The target was bacterial calpastatin.

Target sequence: MTQALDRFLSAQALVHDQALAELRRGRKTSHWMWFIFPQIAGLGRSETARFYAIRDAAEARAYLAHPLLSPRLIEATRTVTSAPGTAVAIFGEVDALKLRSSLTLFAAVADDPAPFEAALTRFYGGECDPATLDLLARDGGS

Starting minibinder sequence: MSRREREEEEYEEGYGEYASFLLDLAIELARKKGIENLTASELVFIMIHILAAVELNPEYSEETRKKAAEALKILEKLYEKLTAQ

This is the structural model for those sequences.
């Protein structure tokens, strides 16, 4: 499990600072969505999307327990929640869908869901991604 | 086309923009370590990103992109084996 998360560490080593700067100014201009706001497996069809997908609830919990990945996700979430603009204005339409999916995933498995729920409230009126919840229910949870 | 199939298709819209970026990730890893110093898992990770750039680039034929996806399945299994040790 922990070794499977190496893919995120490797990608983030190259993109983390740029992604955070874009979130601070409220405008995503480069391609880092999979690496910074991961989504549950089963939402995308490409093999590349599956490689960076979170496989199940256990991997999502491992991500939130990870000493580097967890603080980065929480920081990115809080940063974008404070940024000006709508999710669509910040991310574009497709990546706004990916943000909702990622926030739904981590809110569902976190011991402290507050930062993810705050972002869901701010950008989506508190509405979760039903496809993500369906996929989590199918993997049997923890 | 079902509603779920339409939602999946819309969710994947824009993936082609990632092709050049995935190549940049591969180049930067190789450059940072030097090719002679890559571990087996790092080499496979680089190969995965090269093939991912093919899979996601709509300028390639559908046949070529499907072959890249097949190769990705093989390399992803190898990556899992190498990183599980």
């Amino acid at each position: 499990m922990t070794q499977a998360l190496d893919r995120f560490l490797s990608a983030q080593a190259l993109v983390h600072d740029q992604a955070l700067a874009e979130l601070r100014r409220g405008r995503k201009t480069s391609h880092w969505m999979w690496f910074i706001f991961p989504q549950i497996a089963g939402l995308g069809r490409s093999e590349t999307a599956r490689f960076y997908a979170i496989r199940d609830a256990a991997e999502a919990r491992a991500y939130l327990a990870h000493p580097l990945l967890s603080p980065r996700l929480i920081e990115a979430t809080r940063t974008v929640t404070s940024a000006p603009g709508t999710a669509v204005a910040i991310f574009g339409e497709v990546d706004a869908l990916k943000l909702r999916s990622s926030l739904t995933l981590f809110a569902a498995v976190a011991d402290d869901p507050a930062p993810f729920e705050a972002a869901l409230t701010r950008f989506y009126g508190g509405e979760c991604d039903p496809a993500t919840l369906d996929l989590l229910a199918r993997d049997g949870g923890s | 086309m079902s509603r779920r199939e339409r939602e999946e298709e819309e969710y994947e819209e824009g993936y082609g923009e990632y092709a050049s970026f995935l190549l940049d990730l591969a180049i930067e890893l190789a450059r940072k370590k030097g090719i002679e110093n890559l571990t087996a898992s790092e080499l496979v990770f680089i190969m995965i990103h090269i093939l991912a750039a093919v899979e996601l680039n709509p300028e390639y034929s559908e046949e070529t992109r499907k072959k890249a996806a097949e190769a990705l399945k093989i390399l992803e299994k190898l990556y899992e084996k190498l990183t599980a040790q």

All structures and binding outcomes here were predicted from models, and none was measured.

## Design 1: L22R and F45Y

The variant with L22R and F45Y was modelled, and the verdict was strongly detrimental. Binder L22, in helix 2, had grazed target F35 and T48, while F45, in helix 3, had rested against target R7, S10 and F51. The mutant could not be placed reliably on the target. Added charge or polarity may have disrupted the packing, but neither mutation could be blamed alone.

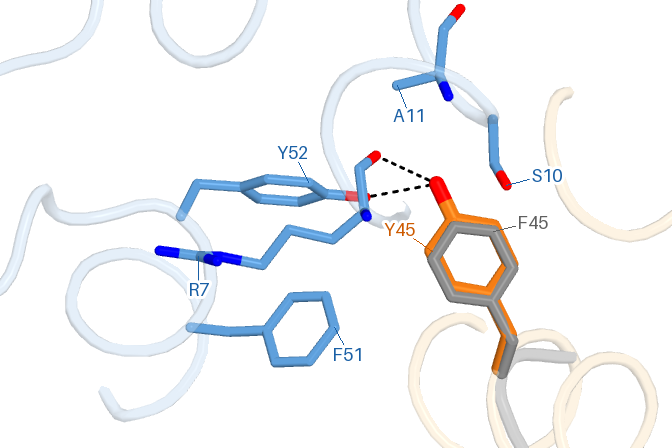
F45Y near target R7, S10, A11, F51 and Y52, with the old side chain gray, the new one orange and target residues blue. In every panel, a dashed line is a polar contact in that particular model; a bond that most other predictions lack is treated as absent in the text.

## Design 2: I48K

With I48K, the binder was predicted to bind less tightly than the current lead, still the starting sequence. Both side chains at this helix 3 position touched target F51, and several neighboring contacts rearranged. A compact hydrophobic group probably suited the aromatic ring better than a flexible, charged lysine.

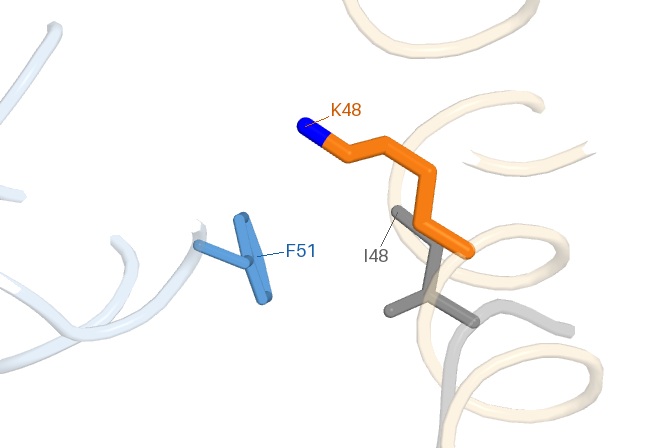
I48K beside target F51.

## Design 3: E10F

The binder with E10F was expected to bind about as strongly as the current lead. The helix 1 glutamate had only brushed target V94, whereas phenylalanine lay against both V94 and L97. The extra hydrophobic contact brought no evident benefit, and the mutation was not kept.

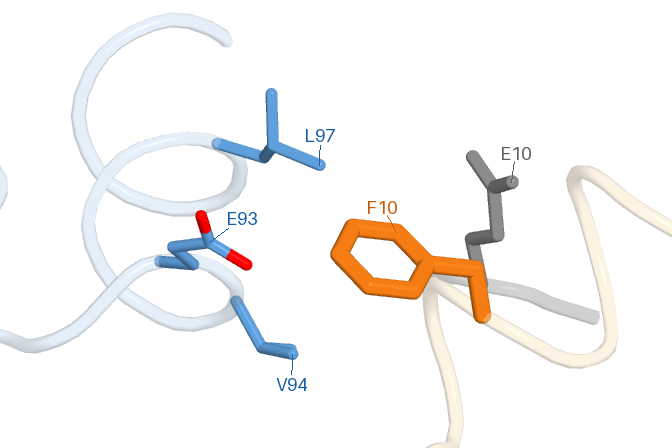
E10F near target E93, V94 and L97.

## Design 4: Y18E

The predicted outcome of Y18E was an improvement in binding. In helix 2, the tyrosine had leaned on target H31 and W34. Glutamate kept the H31 contact and formed a salt bridge with target K98, which may have outweighed the lost W34 packing and the nearby negative charge of target D95. This design became the current lead.

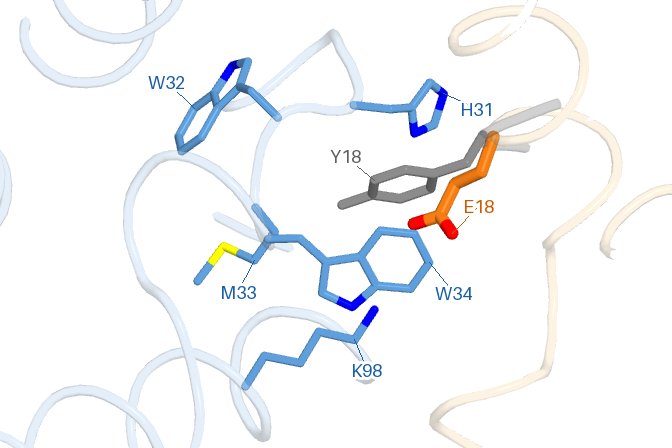
Y18E among target H31, W32, M33, W34 and K98.

## Design 5: E10Q

The effect of E10Q on predicted binding was neutral. In the current lead, binder E10 touched target L97, and glutamine did the same without the charge. Together with E10F, this suggested a tolerant position, and glutamate stayed.

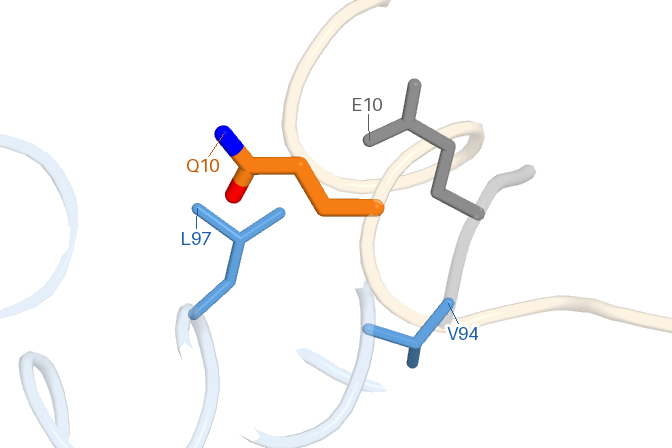
E10Q near target V94 and L97.

## Design 6: L29K

L29K raised the predicted affinity. The helix 2 leucine had scarcely reached target L14, while lysine settled against it, presumably through the hydrocarbon part of its longer side chain. Farther away, binder Y11 and E12 gained hydrogen bonds to target D129 and S46, respectively.

The salt bridge from binder E18 to target K98 disappeared, so that pair was apparently not essential. L29K joined Y18E in the current lead.

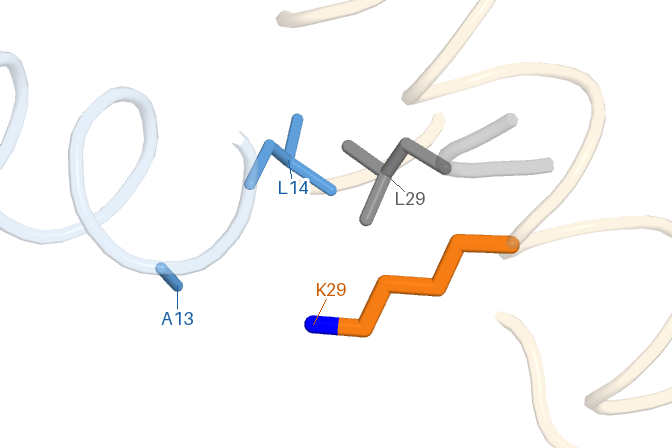
L29K beside target A13 and L14.

## Design 7: L25F

Modelling the L25F variant gave an unfavorable verdict. Leucine at this helix 2 position had touched target L14, and phenylalanine reached V15 as well. The contacts did not explain the loss, though the rigid ring may have fitted less comfortably. Leucine was retained.

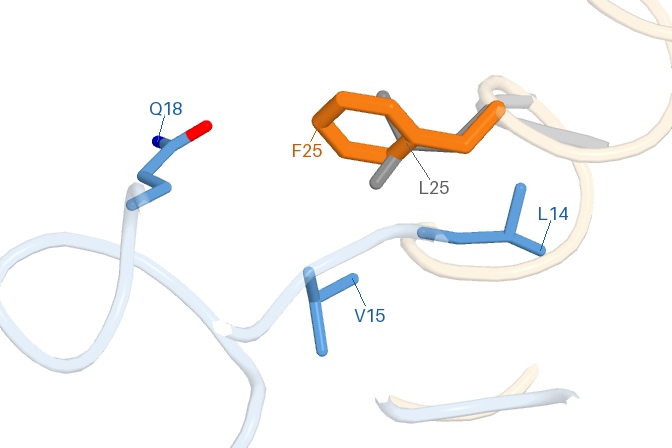
L25F near target L14, V15 and Q18.

## Design 8: K73D

With K73D, the binder appeared in the model to bind just as tightly as the current lead. The helix 4 lysine had lain against target E47. Aspartate formed a salt bridge with target R50 but put a negative charge near E47, so attraction and repulsion may have cancelled. The mutation was not carried forward.

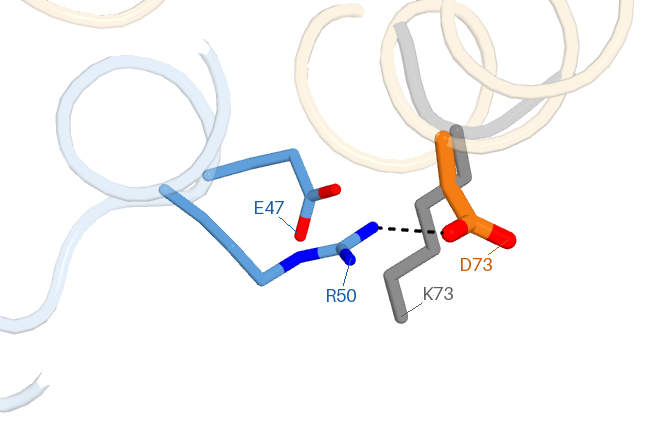
K73D near target E47 and R50.

## Design 9: H49N and K73R

The binder with H49N and K73R was predicted to bind more strongly than the current lead. In helix 3, asparagine preserved the histidine's hydrogen bond to target Y52 but gave up its packing there. In helix 4, arginine kept the lysine's contact with target E47 and added a salt bridge to it, despite sitting near the positive target R50.

Binder E18 also gained a hydrogen bond to the backbone of target M33. The new salt bridge was a plausible contributor, but neither mutation was tested alone. Both entered the current lead.

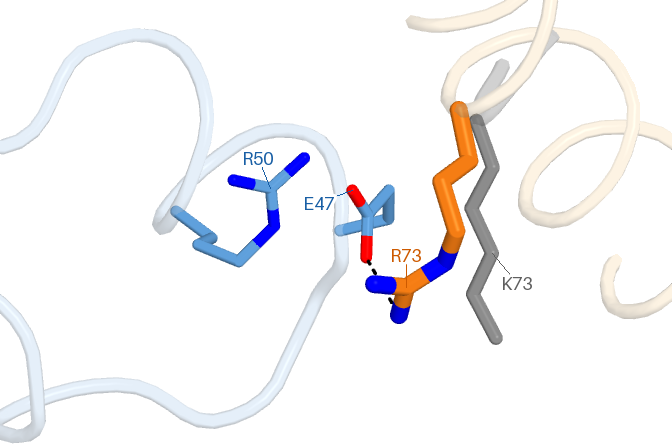
K73R near target E47 and R50.

## Design 10: E80Q

For E80Q, the computed outcome was essentially no change in binding. The helix 4 glutamate had formed a salt bridge with target R55, while glutamine made no lasting contact. The bridge seemed dispensable, perhaps because binder E76 also paired with R55. The current lead kept E80.

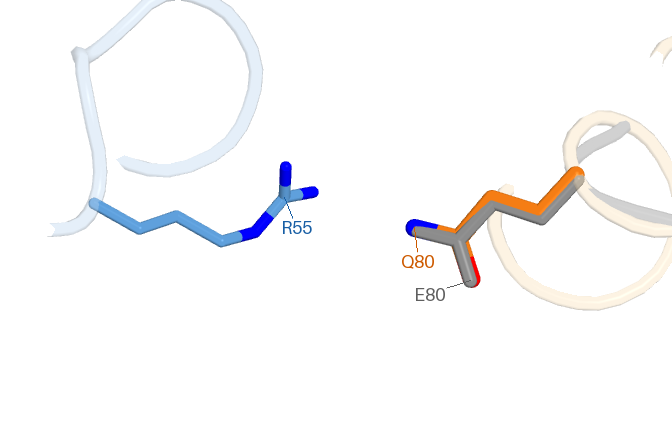
E80Q beside target R55.

## Design 11: A52N

The modelled effect of A52N on binding was detrimental. The helix 3 alanine had sat against target T48, and asparagine added a hydrogen bond to that residue. However, binder L72 lost its contacts with target T48 and F51, and binder E76 lost its salt bridge to target R55. The larger side chain may have nudged helix 4 away, and the mutation was dropped.

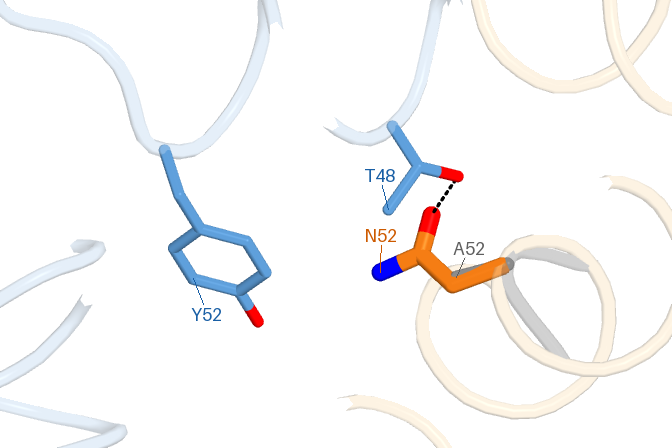
A52N near target T48 and Y52.

## Design 12: Y79Q

Y79Q sharply lowered the predicted affinity. The helix 4 tyrosine had nestled against target D6, R7 and F51, with hydrogen bonds to S10 and the D6 backbone. Glutamine managed only a glancing contact with F51, and binder E13 and Y15 lost contacts elsewhere. Tyrosine's combination of a broad ring and a hydroxyl probably anchored this region, and it was retained.

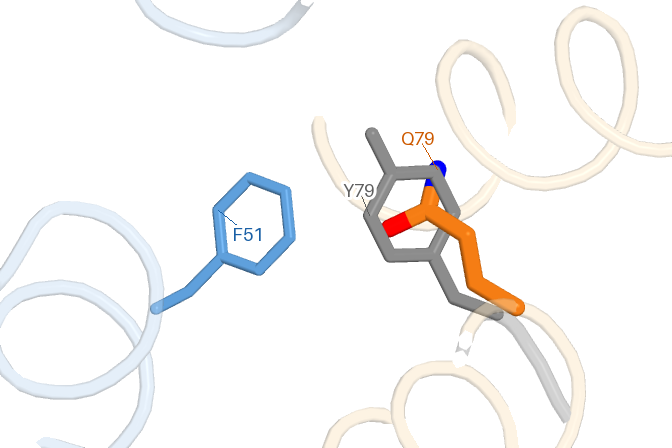
Y79Q beside target F51, with the old binder superimposed on the new pose.

## Design 13: E8R and E76Y

For the variant with E8R and E76Y, the predicted verdict was weaker binding. Binder E8, in helix 1, had formed a salt bridge with target R45, which the arginine hardly touched. Binder E76, in helix 4, had bridged to target R50 and R55, whereas tyrosine simply rested on R50 and F51.

The binder also shifted on the target. Losing acidic partners for the target's arginines was a likely cause, although the two mutations could not be separated. Neither was kept.

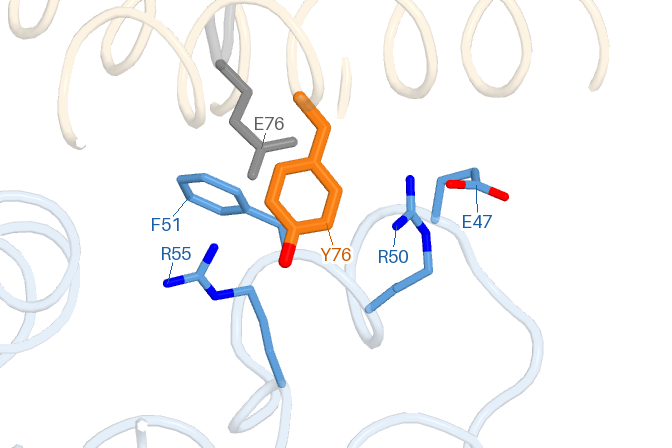
E76Y among target E47, R50, F51 and R55.

## Design 14: Y15F and N49R

With Y15F and N49R, the binder was predicted to bind far less tightly than the current lead. Binder Y15, in helix 2, had contacted target W34, A49 and K98, and binder N49 had hydrogen-bonded to target Y52. The mutant yielded no trustworthy arrangement to inspect. A bulky, charged arginine may have crowded the site, but the missing tyrosine hydroxyl could also have mattered. Both mutations were discarded.

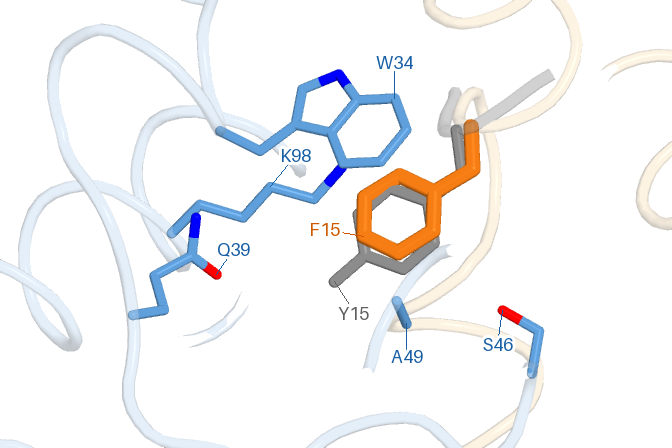
Y15F among target W34, Q39, S46, A49 and K98.

## Design 15: T83H

The binder with T83H was expected to bind about as well as the current lead. Near the end of helix 4, threonine and histidine each touched target D6 and hydrogen-bonded to it. Either polar side chain seemed able to fill this role, and threonine stayed.

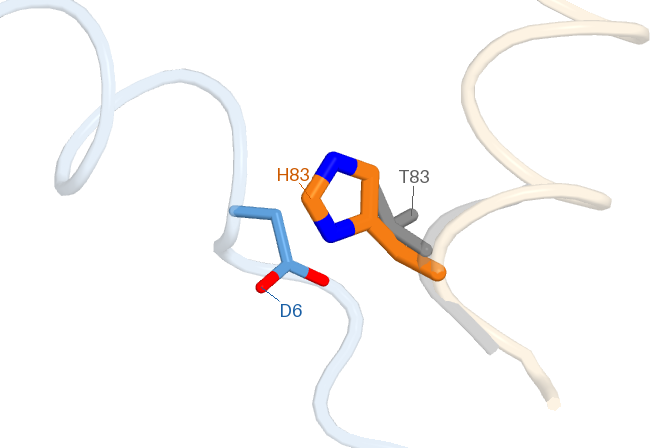
T83H beside target D6.

## Design 16: Y11F

The predicted outcome of Y11F was no appreciable change in binding. The helix 1 tyrosine had lain against target L43 and K98 and hydrogen-bonded to S101 and D129. Phenylalanine lost those two bonds but kept the packing and a backbone hydrogen bond to K98, while adding contacts with target Q39, L97 and S101. The broader packing may have compensated for the hydroxyl. The current lead was unchanged.

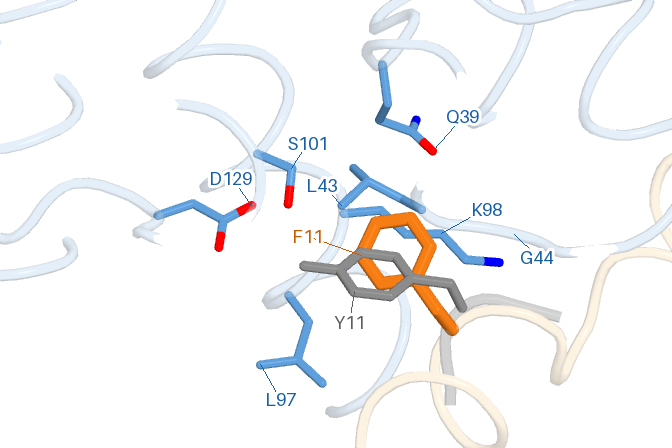
Y11F among target Q39, L43, G44, L97, K98, S101 and D129.

## Design 17: F45E

The effect of F45E on predicted binding was strongly detrimental. In the current lead, this helix 3 phenylalanine covered target S10 and A11. Glutamate made only a hydrogen bond to S10, the binder moved, and binder Y11 and E12 lost hydrogen bonds in the distant helix 1. A charged group apparently could not replace the ring's nonpolar surface, and the mutation was rejected.

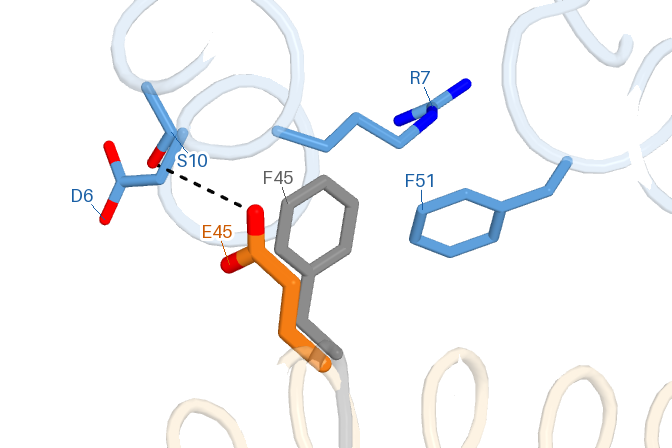
F45E near target D6, R7, S10 and F51, with the old binder superimposed on the new pose.

## Overall best design

The best was design 9, which carried Y18E, L29K, H49N and K73R. It was predicted to bind far better than the starting minibinder, with a confidently modelled interface.

Final sequence: MSRREREEEEYEEGYGEEASFLLDLAIEKARKKGIENLTASELVFIMINILAAVELNPEYSEETRKKAAEALRILEKLYEKLTAQ

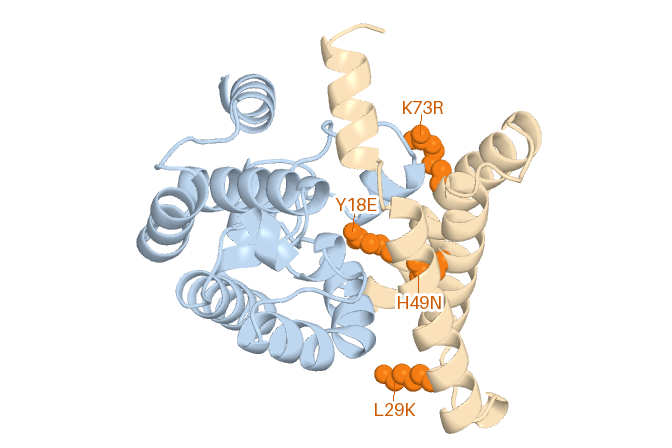
The final complex, with the target pale blue, the binder pale orange and side chains that differ from the start as orange spheres.

## What the target wanted

The predictions favored aromatic anchors at binder F45 and Y79, facing the target surface around D6, R7, S10, A11 and F51. Replacing either with glutamate or glutamine, respectively, caused a large predicted loss. Nearby, they favored hydrophobic I48 against target F51, small A52 against T48, and leucine over phenylalanine at binder position 25 against L14.

Charge was useful in particular places. The models preferred binder E18 by target H31 to W34, K29 against target L14, and, as a pair, N49 at target Y52 with R73 at target E47. Less certainly, they supported keeping binder E8 and E76 opposite the target's arginines. Binder positions 10, 80 and 83 tolerated the substitutions tried, and position 11 accepted either tyrosine or phenylalanine.

The predictions argued against putting charge at binder positions 45 and 48, adding bulk at 25 and 52, and using either L22R with F45Y or Y15F with N49R. An extra contact or hydrogen bond did not by itself make a better design.